The target is a DUF2507 domain-containing protein from Bacillales.

Target sequence: MKKTRSAEHEITLEDISVPSFGYELIREELLTNILGKDAPDILYWSGKHLARTHLLQNLNEISAFFEEAGWGALTVKKELKDELLFELTSPLIRNRILLKPDAHFKLEAGFLAQQIETQIGMISEAYEQIQKKAGIVEITVRWDHKDIIQK

Starting minibinder: NRPEFDTAEELIEYMAELYREELKAEGFRDSEAKMGAEVFRKVLRRLAELAGGDNLEFVYQLYDYFFN

The two are predicted to dock like this:
């Protein structure tokens, strides 16, 4: 019963759209201006902290969260022993990369690193690389098998 | 009773240490809490900068907001 009511509230919010200009204005102009030169470091940490309050169980849930948050379509590009390589794309991301040479995706990288760390039980860090020609973002999450999180 | 400070930077450092303790209470490792505290210090310094530099009175208002 309680879960059904929560789902109804989520569905209602999901039916509401805002102009991408307003979304970008807050995220890429206002927030960056307020945070100043340390914005990338602050946002990476903020992403990690945000992930702890939005615990996700698997990669599919992470991808769904990215779409719901307007962060883009997140897909696994390569899976290796000590890293995951993700690809992040959207029309909004392509436009942002075109218009902002200093764009970064530290918020998403920090969020993703923490979600992966929580799911695999190993200390994980991430970094993003912008593929300007393709208009896409690659996010690499790496861990070391000897950095197991103890309970 | 809030400790008294002579400068905004002294108060900011105190606030960063309080935040580090809060993060550890939330379950962050010490190394993670250190990172969070350093980030928080950067945020507080930026806010003080936007408010006109070494504005101790303004930073006390931030202290009240975050910890009271």
């Amino acid at each position: 019963m309680k879960k059904t009511r929560s789902a109804e509230h989520e569905i209602t919010l999901e039916d509401i759209s805002v102009p991408s200009f307003g979304y970008e204005l807050i995220r890429e102009e206002l927030l960056t201006n307020i945070l100043g030169k340390d914005a990338p470091d602050i946002l990476y940490w903020s992403g990690k902290h945000l992930a702890r309050t939005h615990l996700l169980q698997n990669l599919n849930e992470i991808s769904a969260f990215f779409e719901e948050a307007g962060w883009g379509a997140l897909t696994v590009k390569k899976e290796l022993k000590d890293e995951l390589l993700f690809e992040l794309t959207s029309p909004l991301i392509r436009n942002r990369i075109l218009l902002k040479p200093d764009a970064h995706f530290k918020l998403e990288a920090g969020f993703l690193a923490q979600q992966i760390e929580t799911q695999i039980g190993m200390i994980s860090e991430a970094y993003e690389q912008i593929q300007k020609k393709a208009g896409i973002v690659e996010i690499t999450v790496r861990w070391d098998h000897k950095d197991i999180i103890q309970k | 009773n809030r400790p008294e400070f002579d400068t905004a930077e002294e108060l900011i450092e105190y606030m960063a240490e309080l935040y580090r303790e809060e993060l550890k209470a939330e379950g962050f490792r010490d190394s993670e809490a250190k990172m969070g505290a350093e980030v928080f210090r950067k945020v507080l310094r930026r806010l003080a900068e936007l408010a006109g530099g070494d504005n101790l009175e303004f930073v006390y208002q931030l202290y009240d907001y975050f910890f009271n």

Every structure and binding outcome here is a computed prediction, not a measurement.

## Round 1: E26V and L50V

Problem: With the starting design as the reference, what is the expected effect of E26V and L50V on binding?

Solution: They are expected to diminish it. The binder's Glu26 in helix 1 and Leu50 in helix 2 both become valine. Neither design has a reliable bound pose, so contacts cannot explain the result. Both edits are dropped.

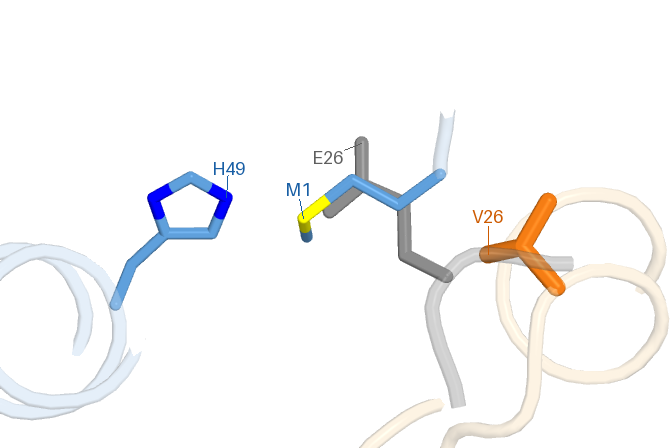
E26V with target Met1 and His49, showing the old side chain in gray, the new one in orange and target residues in blue. Each close-up shows one of several predicted models, with close polar atoms joined by dashes; a bond that most other predictions lack is treated as absent in the text.

## Round 2: F28W

Problem: What is the verdict on F28W, in the loop after the binder's first helix?

Solution: Highly beneficial, by prediction. With Phe28 the binder has no dependable placement, whereas Trp28 nestles against target Trp45, Lys48, His49, Arg52 and Gln114. The larger indole ring suits aromatic neighbors and long, positively charged side chains, and probably acts as an anchor. This design becomes the reference.

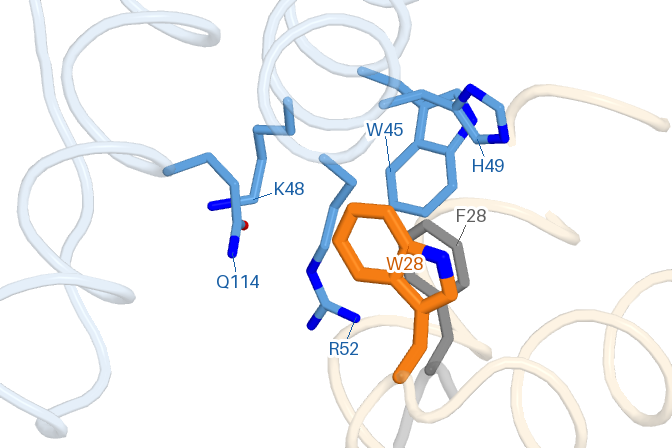
F28W with target Trp45, Lys48, His49, Arg52 and Gln114.

## Round 3: R29E and V43A

Problem: How do R29E in the loop and V43A in helix 2 affect binding strength?

Solution: Predicted strength increases. The binder's Arg29 forms a salt bridge with target Glu117 and leans on target Ile123. Glu29 gives up the bridge but reaches both Ile123 and Ile149. Meanwhile, binder Val43 rests against target Ile42, which Ala43 only grazes. That bridge is evidently dispensable, though neither edit can be credited alone. Both enter the reference.

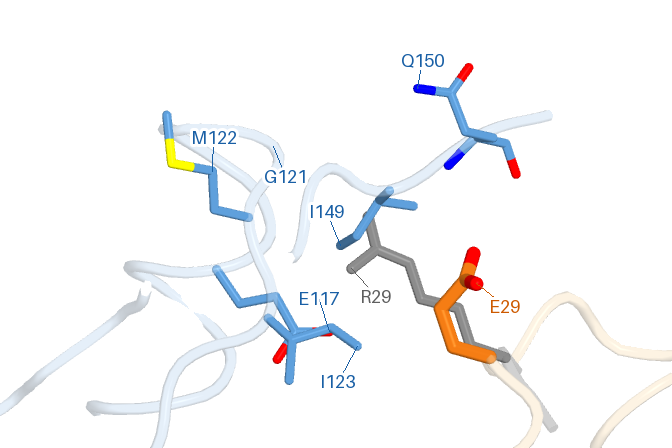
R29E with target Glu117, Ile123 and Ile149.

## Round 4: V39A

Problem: What should we expect from V39A, in helix 2?

Solution: It is expected to enhance binding. The binder's Val39 touches target Ile42 and Trp45, while Ala39 keeps only Trp45. Elsewhere, binder Tyr19 gains a hydrogen bond to Trp45, binder Met35 meets target Lys48, and binder Lys42 meets target Ile42. The smaller side chain seems to let the helix seat better. Ala39 joins the reference.

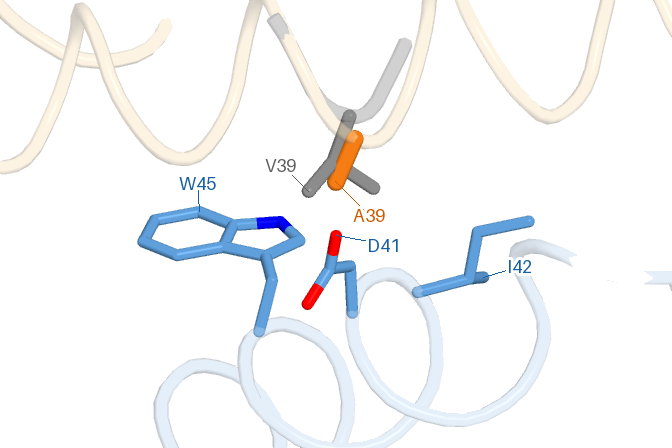
V39A with target Asp41, Ile42 and Trp45.

## Round 5: A39L

Problem: How should we judge A39L, at the same position?

Solution: It is predicted to be very detrimental. Leu39 extends the binder's contact from target Trp45 to Asp41 and Ile42, and binder Glu29 gains a hydrogen bond to the backbone of target Gln150. But binder Lys42 loses its salt bridge with Asp41 and its contact with Ile42. The added bulk probably displaces a useful neighbor. Ala39 stays.

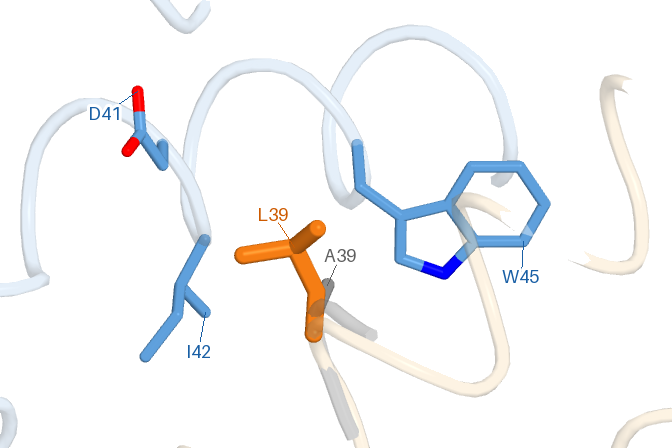
A39L with target Asp41, Ile42 and Trp45.

## Round 6: E32I

Problem: What does E32I, early in helix 2, do to binding strength?

Solution: Computed strength falls sharply. The binder's Glu32 forms a salt bridge with target Lys48, despite lying near the like-charged target Glu117. Ile32 merely brushes Lys48 and target Trp45, and binder Met35 loses touch with Trp45. The bridge appears to be worth more than relief from the repulsion. Glu32 stays.

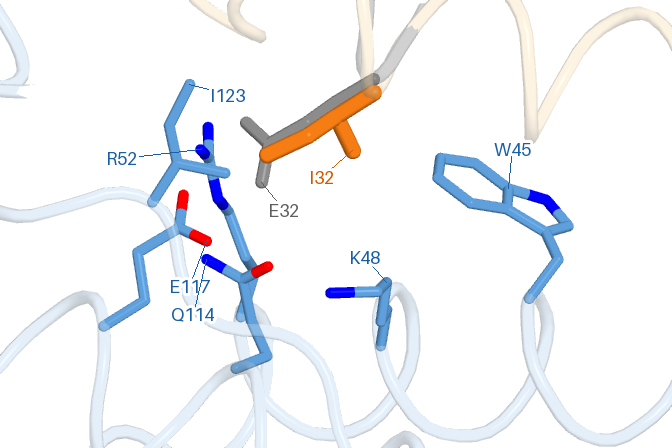
E32I with target Trp45, Lys48 and Glu117.

## Round 7: L23F

Problem: What effect on binding is expected of L23F, in helix 1?

Solution: Binding is expected to weaken. The binder's Leu23 and its replacement both lie against target Trp45, but with Phe23, binder Tyr19 loses its hydrogen bond to that residue. The different shape may disturb the fit around the tryptophan. The reference keeps leucine.

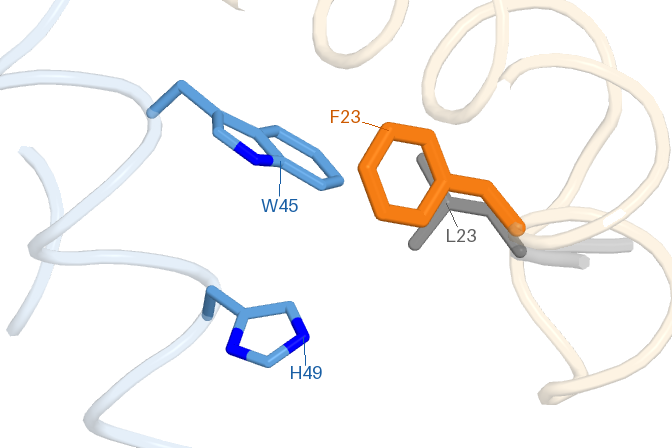
L23F with target Trp45 and His49.

## Round 8: E32Y

Problem: What is the verdict on E32Y?

Solution: Strongly detrimental, as modelled. The binder's Tyr32 trades the bridge to target Lys48 for contacts with target Trp45 and Arg52 and a hydrogen bond to target His49. Binder Glu29 now pairs with Arg52 but also nears the negative target Glu117. Binder Tyr19, Leu23 and Trp28 all lose their hold on Trp45. The new contacts apparently cannot repay these losses, and the edit is dropped.

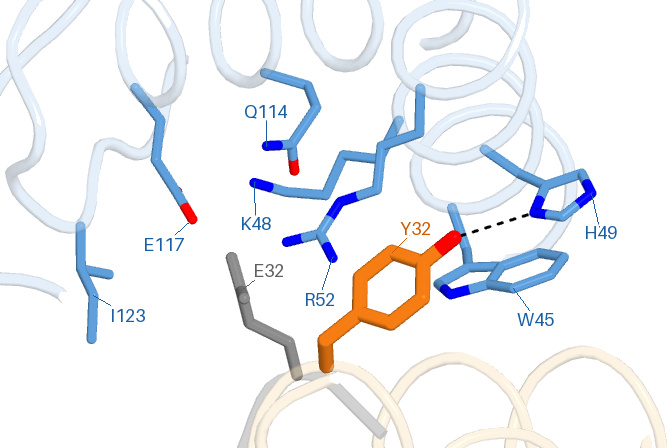
E32Y with target Trp45, Lys48, His49 and Arg52.

## Round 9: E29D and E32V

Problem: How does binding strength respond to E29D together with E32V?

Solution: Predicted strength drops steeply. The binder's shorter Asp29 keeps target Ile123 but no longer reaches Ile149. Binder Val32 cannot form the salt bridge and only skims target Trp45, Lys48 and Glu117, while binder Met35 parts from Trp45. This resembles E32I, so the cost of Asp29 itself is unknown. Neither edit is kept.

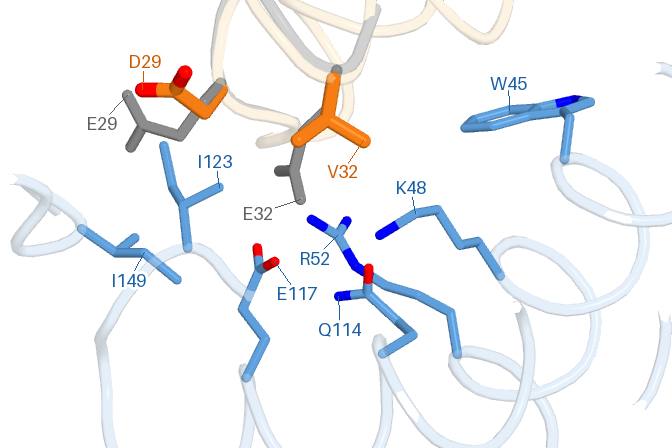
E32V and E29D with target Lys48, Glu117, Ile123 and Ile149.

## Round 10: M35Q and A39Y

Problem: What do we expect when M35Q accompanies A39Y in helix 2?

Solution: Binding is expected to diminish greatly. The binder's Met35 lies across target Tyr44, Trp45 and Lys48, whereas Gln35 offers only a hydrogen bond to Lys48. Binder Tyr39 adds target Asp41 to the Trp45 contact, and binder Glu32 loses its salt bridge. Lost nonpolar contact, crowding or both could be responsible. The reference stands.

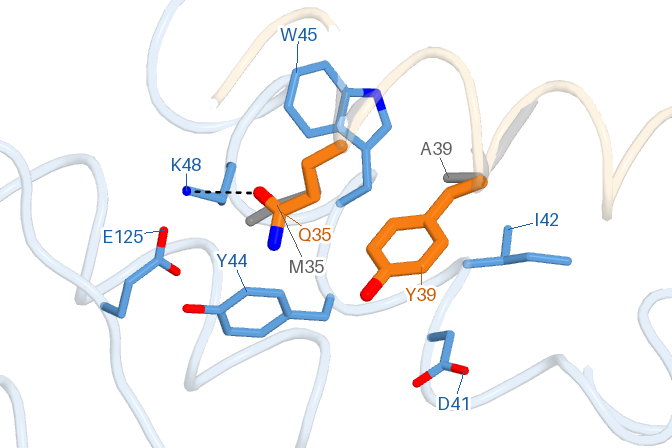
M35Q and A39Y with target Asp41, Tyr44, Trp45 and Lys48.

## Round 11: A39N

Problem: What is the judgment on A39N?

Solution: Detrimental, by prediction. Beyond alanine's contact with target Trp45, the binder's Asn39 touches target Asp41 and Ile42 and hydrogen-bonds to the Ile42 backbone. However, binder Met35 loses target Lys48. As with valine and leucine, a larger residue touches more yet fares worse than alanine, suggesting that space is tight. Ala39 remains.

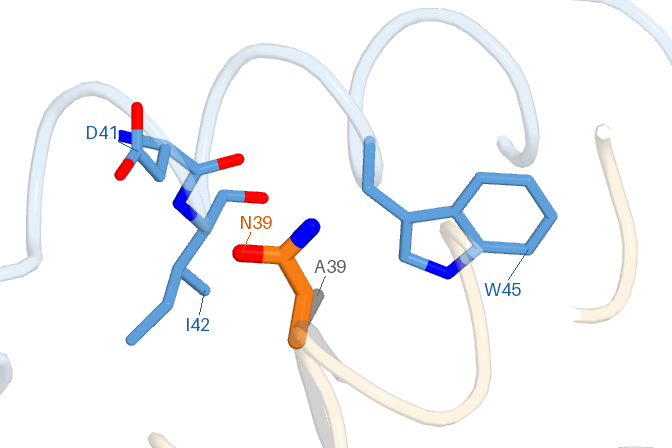
A39N with target Asp41, Ile42 and Trp45.

## Round 12: G36L

Problem: What impact does G36L, in helix 2, have on binding strength?

Solution: Modelled strength decreases greatly. The binder's Gly36 makes only glancing contact with target Trp45. Leu36 presses against that ring, as binder Glu32 now does while also nearing the like-charged target Glu125. Binder Tyr19, Leu23 and Trp28 all lose Trp45. Glycine probably leaves the room that the ring needs, and it is retained.

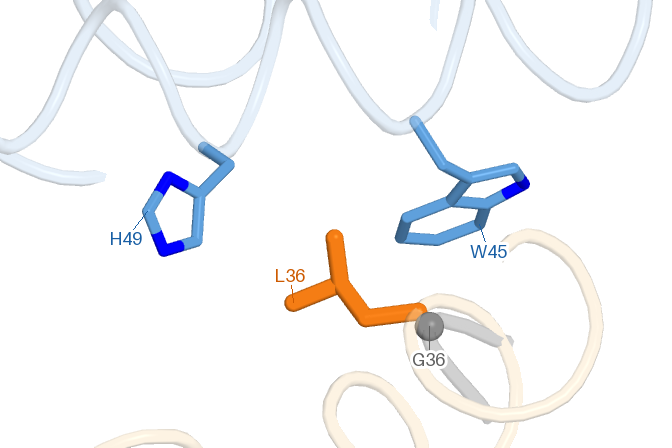
G36L with target Trp45 and His49.

## Round 13: L23I and R46H

Problem: What is the expected effect of L23I in helix 1 with R46H in helix 2?

Solution: Weaker binding is expected. The binder's Ile23 touches target Trp45 as leucine does. Binder Arg46 hydrogen-bonds to the backbone of target Asn33 and Ile34 and rests on target Leu35 and Gly36. His46 preserves all this and adds a backbone bond to that glycine. Yet binder Met35 loses target Trp45 and Lys48, which may explain the decline. Either edit could be the cause, and both are dropped.

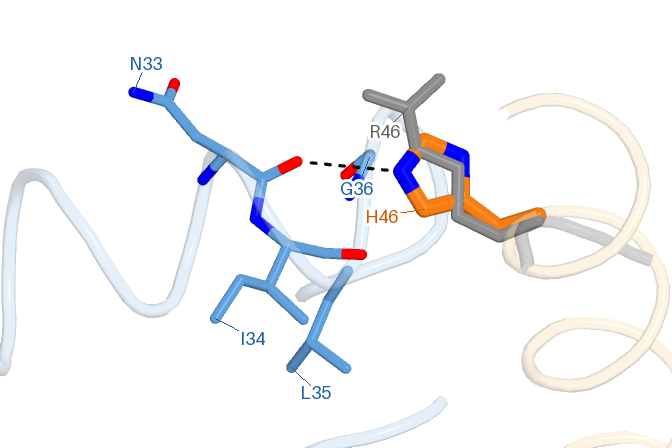
R46H with target Asn33, Ile34, Leu35 and Gly36.

## Round 14: G36H

Problem: What verdict does G36H receive?

Solution: It is predicted to be severely detrimental. With histidine replacing the binder's Gly36 beside target Trp45, no reliable bound pose emerges. There are no new contacts to read, but crowding of the tryptophan is plausible. The reference is unchanged.

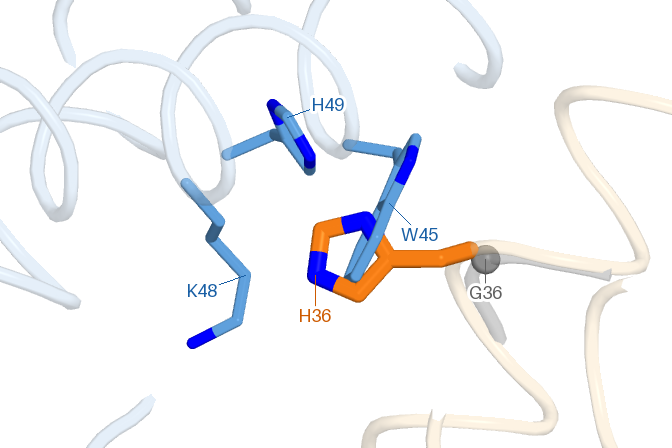
G36H, laid onto the earlier design's pose, with target Trp45, Lys48 and His49.

## Round 15: S31E and K42E

Problem: How do S31E and K42E, both in helix 2, alter binding strength?

Solution: Predicted strength falls a long way. The binder's Ser31 lightly touches target Ile123, while binder Lys42 lies against target Asp38 and Ile42 and forms a salt bridge with target Asp41. The variant has no trustworthy pose. Glu42 would plausibly be repelled by those aspartates, but Glu31 may contribute too. Neither is kept.

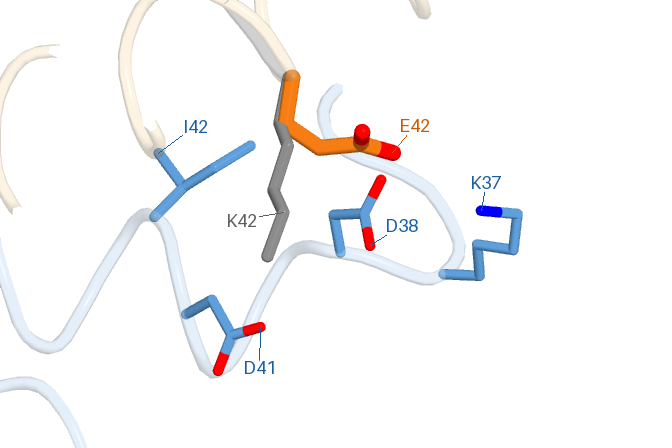
K42E, laid onto the earlier design's pose, with target Asp38, Asp41 and Ile42.

## Round 16: E32M

Problem: What should E32M do to binding?

Solution: It is expected to diminish binding substantially. The binder's Met32 still lies against target Lys48 but cannot form glutamate's salt bridge, and no contacts are lost elsewhere. Isoleucine, tyrosine, valine and methionine differ in shape yet all lack the charge, which points to that bridge as the important feature. Glu32 remains.

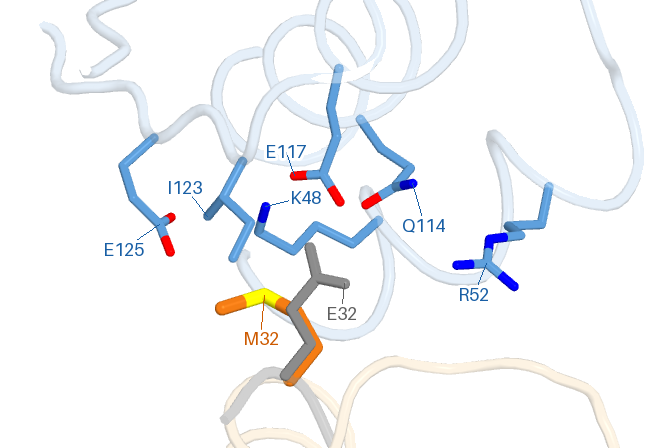
E32M with target Lys48, Arg52 and Glu117.

## Round 17: G36K

Problem: How should we rate G36K?

Solution: Highly detrimental, as computed. Replacing the binder's Gly36, next to target Trp45, with lysine leaves no dependable pose. Since leucine and histidine also fare badly, size is a likelier cause than any particular chemistry. Glycine stays.

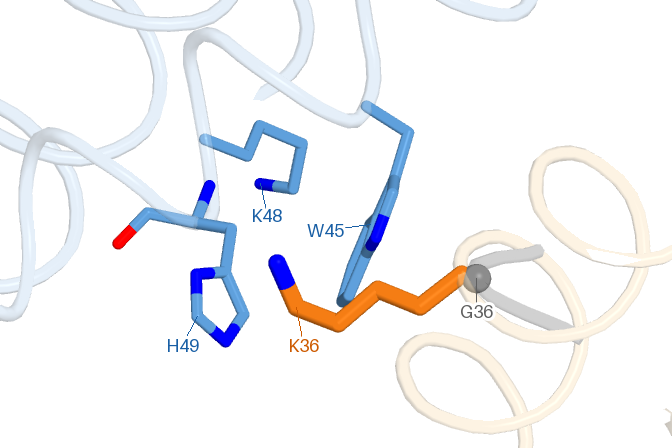
G36K, laid onto the earlier design's pose, with target Trp45, Lys48 and His49.

## The resulting design

The best design is the reference from round 4, carrying F28W, R29E, V39A and V43A. It has a confidently modelled interface and is predicted to bind far better than the start.

Final sequence: NRPEFDTAEELIEYMAELYREELKAEGWEDSEAKMGAEAFRKALRRLAELAGGDNLEFVYQLYDYFFN

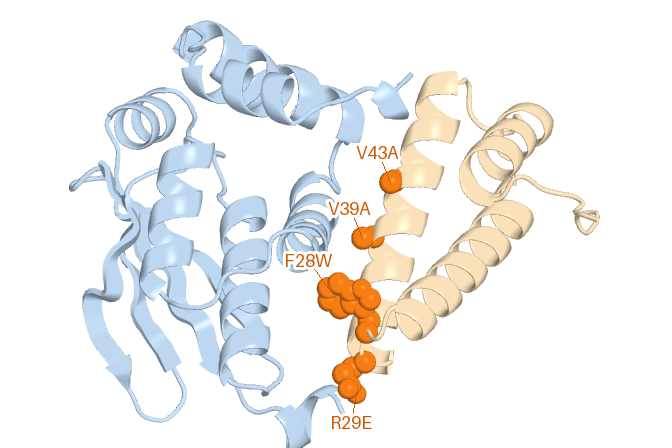
The whole final complex, with the target pale blue, the binder pale orange and side chains that differ from the start as orange spheres.

## What this target wants

The predictions favor a binder that fits closely around target Trp45. On the binder, this means a large aromatic anchor in Trp28, a hydrogen bond from Tyr19, and nonpolar contact from Leu23 and Met35. They also favor leaving room for that ring, with glycine at binder position 36 and alanine at 39.

Around this center, the predictions favor matched charges: binder Glu32 with target Lys48, and binder Lys42 with target Asp41. At the edges, binder Arg46 engages the backbone of target Asn33 and Ile34, and binder Glu29 lies against target Ile123 and Ile149. The evidence for binder positions 29, 35, 42, 43 and 46 is less direct, since each changes only alongside another edit.

The predictions disfavor bulk at binder positions 36 and 39, phenylalanine at 23, and loss of the negative charge at 32. Here an added contact seldom improves predicted binding when it costs a neighboring residue its own hold on the target.